The target is a 4Fe-4S ferredoxin-type domain-containing protein from Veillonella.

Target sequence: MGNLKFDIDDTCVKCGACAEDCPVQCITEGTTKFIIGNGCISCGDCYSICPVGAVQMHKLLKDRTGLY

Starting minibinder sequence: SPERKAMIAKIMRIMVPGVREAKKLLDQGKVDDAANFLRNLANEKAKNLSKKEAKVLRITANRLIDFIRDNGGKVSKHEMIHHVVGTVRELAQ

The two are predicted to dock like this:
């Protein structure tokens, strides 16, 4: 799904669930939180699986280019 | 609540690596070994947890073991992590 972007905010508890579950392995451990990388396919698995709600979902419908 | 998030963090930091290792055993067809590994992991890690946290960890591991066995060990890592997250969120209320 190309209309959604996911990122991980500072409430991340660094449990690793999102990284372990990512089907394209684009999530890596950063210093203070996990980081979603450029390989993301916008599947939403990380959003659905985060036990503390640290993954934020953003709609890209406001992007006038239409390219994601 | 900070207390709820702290408990979730502790349990998940144990269970996520546990699922990874259990999946390796399941991929080899070793369902009983995966179940025993998860039970032993929960019992060993519970020693460093509060009474409430230890109870949540043990229940989470046991429910995951039941899920694995109910499906004949034919479960994906995604399904196992999702099951663990659901249990931990329910019990941490």

All structures and binding outcomes described here are computational predictions, and none has been measured.

## Round 1: R69K/H78R

The binder receives R69K/H78R, and predicted binding is essentially unchanged. On helix 4, H78 hydrogen-bonds to target D21, whereas R78 forms salt bridges with target D21 and D45. Small contact shifts elsewhere may offset this charge pairing. Position 69, on helix 3, makes no lasting target contact. The starting design remains the running best.

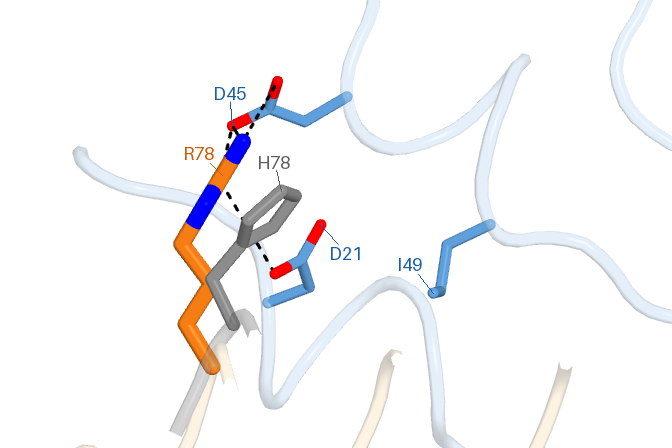
H78R is shown with the old side chain in gray, the new one in orange, and target D21, D45 and I49 in blue. Each close-up shows one of several predicted models, with close polar atoms joined by dashes; some don't hold up in repeat predictions, and the text doesn't count them.

## Round 2: R13W/R20Y

The binder with R13W/R20Y is predicted to be a far weaker hit than the running best. On helix 1, R13 hydrogen-bonds to the backbone of target V13, and R20 forms a salt bridge with target E20. The variant cannot be placed reliably, but neutral aromatics plausibly fail to replace these interactions.

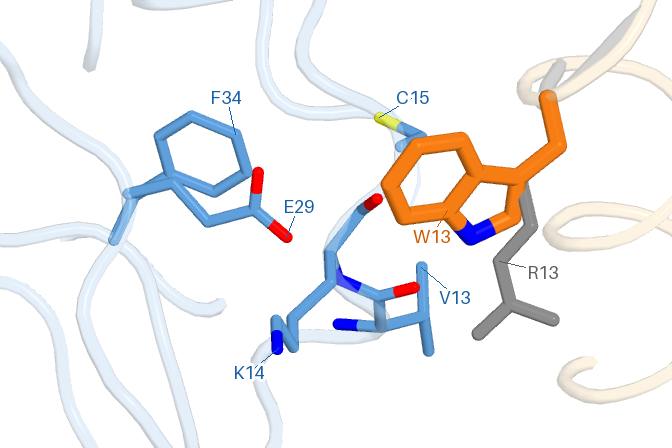
R13W is overlaid on the earlier pose, near target V13, K14 and C15.

## Round 3: M12R/R13L

Introducing M12R/R13L sharply lowers predicted affinity. M12, on helix 1, rests against target C15 and P51, a largely nonpolar patch likely to disfavor a charge. Leucine at 13 also lacks a side-chain hydrogen-bond donor. With no dependable model of the complex, either substitution could be responsible.

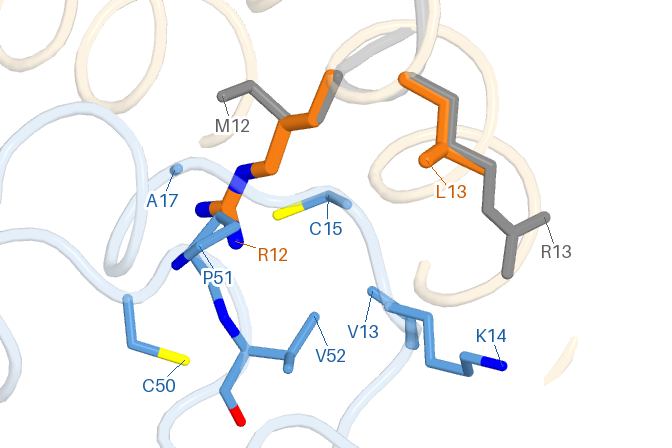
M12R/R13L is overlaid on the earlier pose, near target V13, C15 and P51.

## Round 4: I81L/V85R

The substitutions I81L/V85R are made, and the predicted outcome is a large improvement. On helix 4, L81 keeps the contacts with target E20 and I49 and adds D21. R85, like valine, lies against target I49 and P51, but also hydrogen-bonds to the backbone of S48, I49 and C50, where a helix end can offer free carbonyls. Binder K5 gains contacts with target T11 and V13. This round does not separate the two substitutions, and both are carried forward.

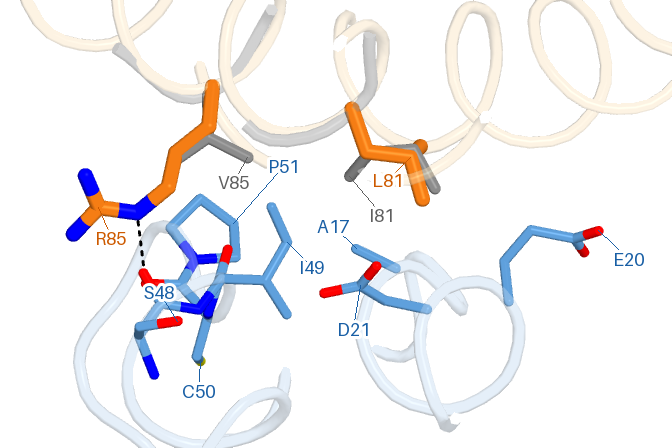
I81L/V85R is shown with target E20, D21, S48, I49, C50 and P51.

## Round 5: K77L/L81R

With K77L/L81R, the binder is a far weaker predicted hit than the running best. Leucine at 77, on helix 4, cannot keep lysine's salt bridge with target E20, and arginine at 81 puts a long, charged side chain where leucine meets target E20, D21 and I49. Either could be disruptive, though the bound arrangement is uncertain.

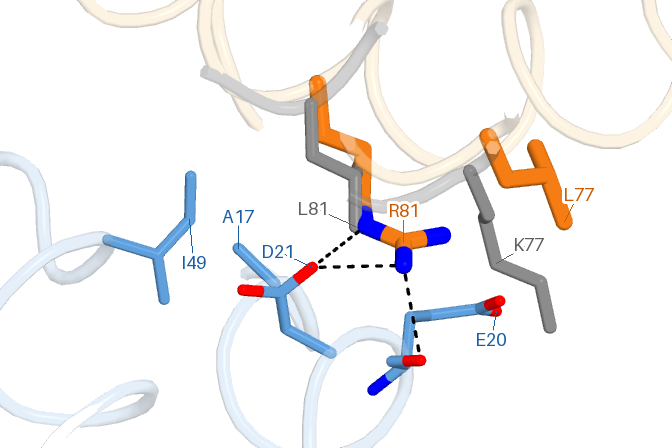
K77L/L81R is shown with target A17, E20, D21 and I49.

## Round 6: A9L/L81V

Introducing A9L/L81V greatly reduces computed affinity, and no trustworthy binding geometry emerges. A9, on helix 1, sits against target V13, where leucine may be too bulky. The shorter valine at 81 may meanwhile fall short of the surface that leucine covers.

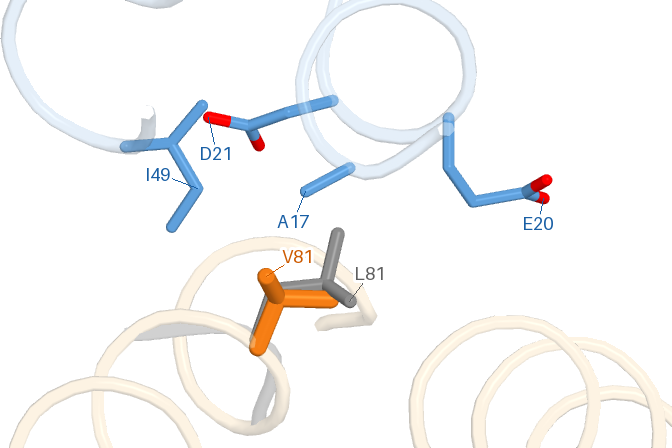
L81V is overlaid on the earlier pose, beside target A17, E20, D21 and I49.

## Round 7: R13M/K77Y

The binder receives R13M/K77Y, and predicted binding declines steeply. Methionine cannot donate arginine's hydrogen bond to the target V13 backbone, and tyrosine lacks the charge that pairs with target E20. These losses are inferred from chemistry, since the variant's placement is unresolved.

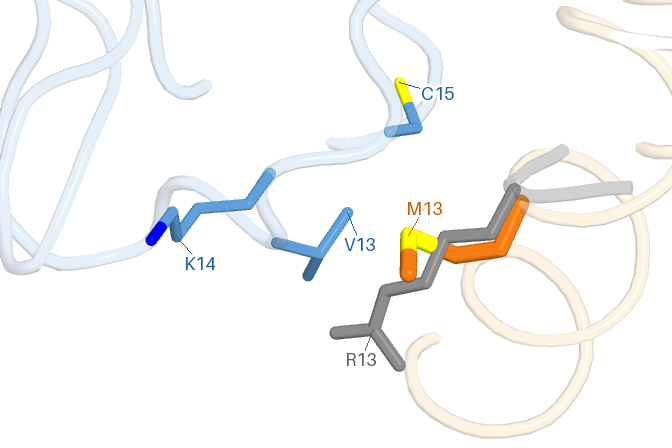
R13M is shown with target V13, K14 and C15.

## Round 8: I59E/R85V

The binder with I59E/R85V is predicted to be comparable to the running best, which is retained. V85 still touches target I49 and P51 but gives up the backbone hydrogen bonds, and binder L81 loses contact with I49. Position 59, on helix 3, has no persistent target contact. The result suggests that L81 supplies much of the round 4 gain, although I59E clouds the comparison.

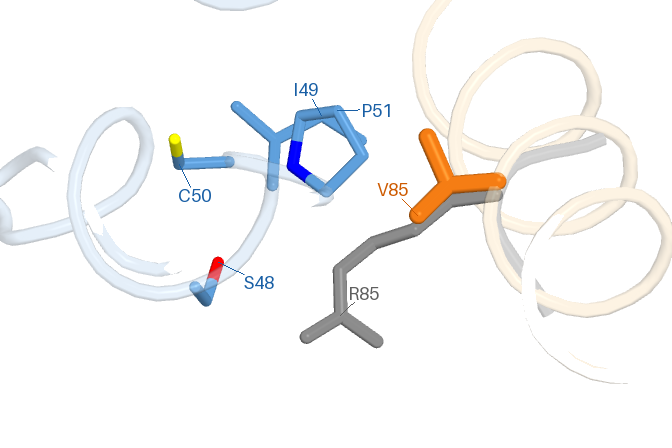
R85V is shown with target S48, I49, C50 and P51.

## Round 9: K5V/H82V

Introducing K5V/H82V leaves predicted affinity about the same. On helix 1, K5 hydrogen-bonds to the target T11 backbone, whereas V5 only grazes target V13 and V52. On helix 4, V82 loses histidine's hydrogen bond to target S48 but still meets I49. Neither bond appears essential, and the running best stands.

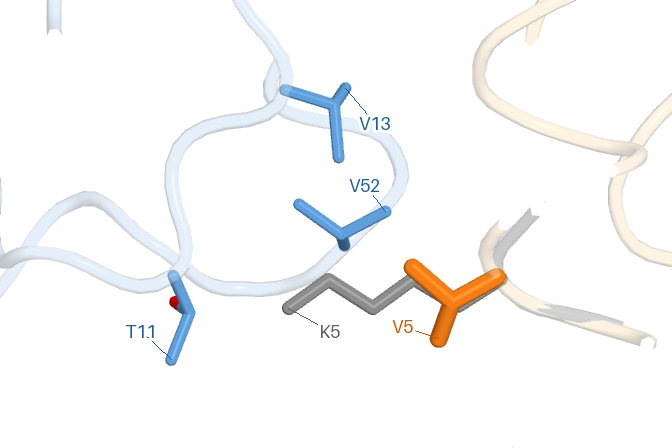
K5V is shown with target T11, V13 and V52.

## Round 10: M12Y/R13D

The substitutions M12Y/R13D are made, and the computed outcome is a large decline. Tyrosine may fit target C15 and P51 less well than flexible methionine, and aspartate cannot donate a hydrogen bond to the target V13 backbone. No reliable complex is available to distinguish these explanations.

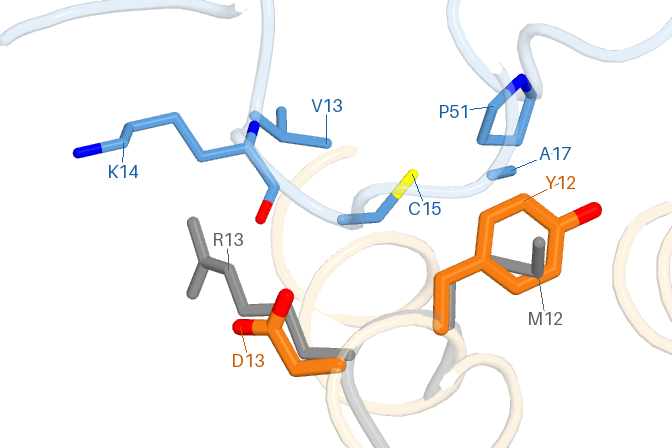
M12Y/R13D is overlaid on the earlier pose, near target V13, C15 and P51.

## Round 11: A9T/L81K

With A9T/L81K, the binder is expected to be a far weaker hit than the running best. Threonine adds a polar branch beside target V13, and lysine may lose leucine's packing, despite the nearby target acids E20 and D21. How this variant would sit on the target is unclear.

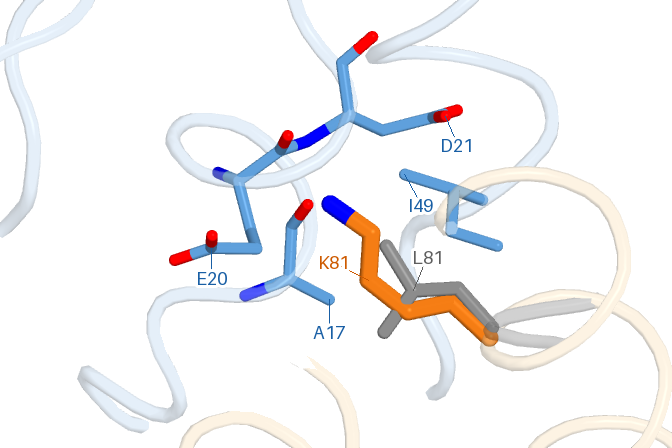
L81K is overlaid on the earlier pose, beside target A17, E20, D21 and I49.

## Round 12: A9I/R85M

Introducing A9I/R85M strongly lowers predicted affinity. I9 reaches target V52 as well as V13, while binder K5 loses its contacts with T11 and V13. M85 stays against target I49 and P51 without arginine's hydrogen bonds. Because round 8 tolerates losing those bonds, bulk at position 9 is the likelier cause.

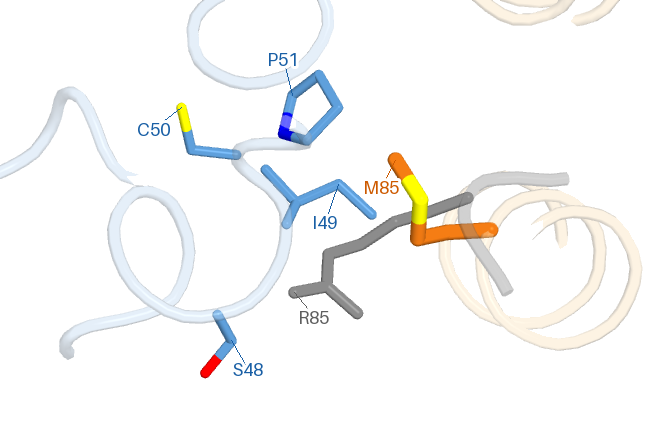
R85M is shown with target S48, I49, C50 and P51.

## Round 13: M12L/R20L

The binder receives M12L/R20L, and modelled binding falls sharply, leaving its position on the target uncertain. Leucine at 20 cannot form the salt bridge with target E20. At 12 it stays nonpolar, but its branched shape may suit target C15 and P51 less well.

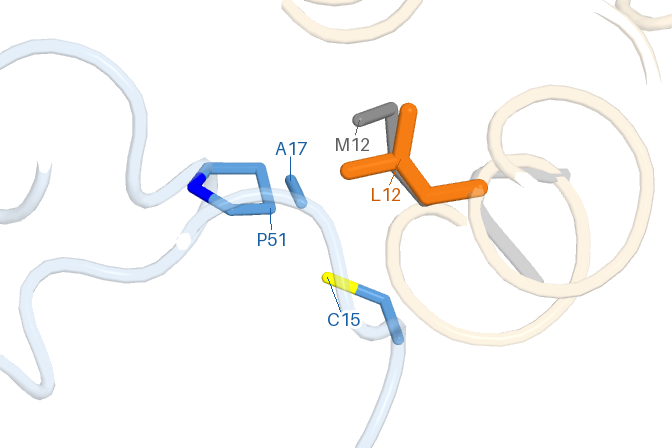
M12L is overlaid on the earlier pose, beside target C15, A17 and P51.

## Round 14: I65A/R89I

The binder with I65A/R89I is a stronger predicted hit than the running best. On helix 4, I89 keeps arginine's contact with target P51 but drops its hydrogen bond to that residue's backbone. A nonpolar side chain may better suit the proline ring. Position 65, on helix 3, does not consistently touch the target but could contribute indirectly. Both substitutions are carried forward.

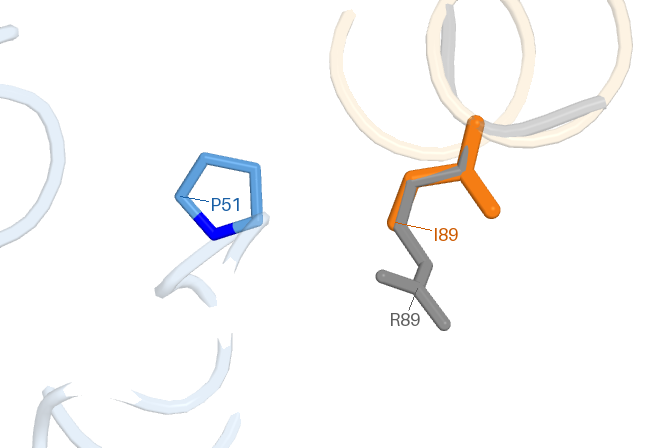
R89I is shown with target P51.

## Round 15: H82M/R85K

Introducing H82M/R85K roughly preserves predicted affinity. M82 meets target S48 and I49 as histidine does. K85 lies against target I49, C50 and P51 and keeps a backbone hydrogen bond only to S48, again suggesting that arginine's full network is dispensable. Neither substitution is kept.

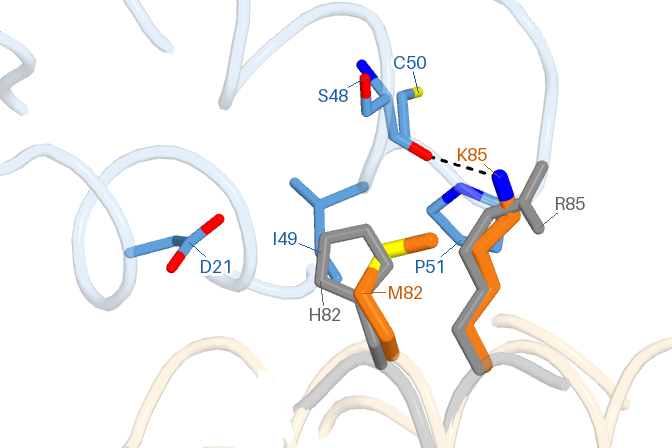
H82M/R85K is shown with target D21, S48, I49, C50 and P51.

## Round 16: K5S/A9G

The substitutions K5S/A9G are made, and predicted binding improves. S5 loses the hydrogen bond to the target T11 backbone and only brushes V13 and V52, while G9 scarcely reaches target V13. Binder R13 gains a contact with target K14. Smaller residues may let helix 1 settle more favorably, though the contacts alone do not explain the gain. Both substitutions are kept.

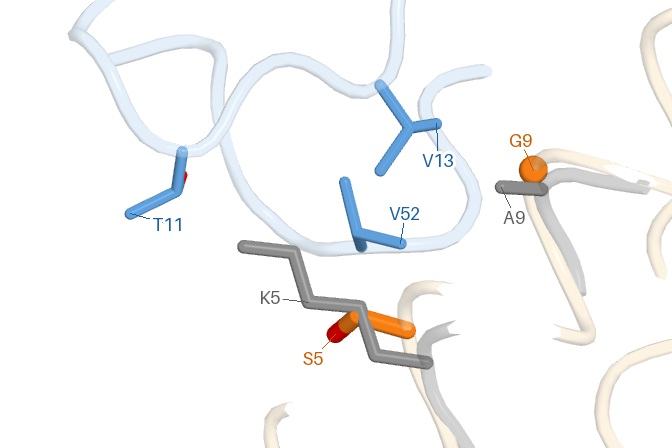
K5S/A9G is shown with target T11, V13 and V52.

## Final design and target preferences

The best design overall carries K5S/A9G/I65A/I81L/V85R/R89I. Its interface is modelled with confidence, and it is predicted to bind far better than the start.

Final sequence: SPERSAMIGKIMRIMVPGVREAKKLLDQGKVDDAANFLRNLANEKAKNLSKKEAKVLRITANRLADFIRDNGGKVSKHEMLHHVRGTVIELAQ

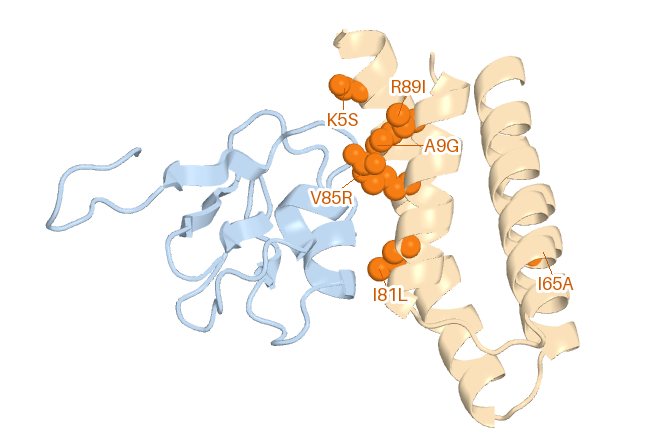
The final complex is shown with the target in pale blue, the binder in pale orange, and side chains that differ from the start as orange spheres.

The predictions favor a binder whose helices 1 and 4 combine nonpolar packing with a few polar anchors, although paired substitutions make each assignment an inference. Positive side chains at binder positions 20 and 77 pair with target E20, histidine or arginine at 78 meets target D21, and arginine at 13 engages the target V13 backbone. Binder I8, M12 and I89 cover the surface around target P51, V16 lies against target G16, A17 and E20, and L81 spans target E20, D21 and I49.

A very small residue is favored at binder position 9. Positions 5, 82 and 85 are more permissive, with arginine, lysine and valine all appearing acceptable at 85. The predictions argue against enlarging position 9, replacing M12 or R13, removing the charge at 20 or 77, or placing a charged or shorter side chain at 81.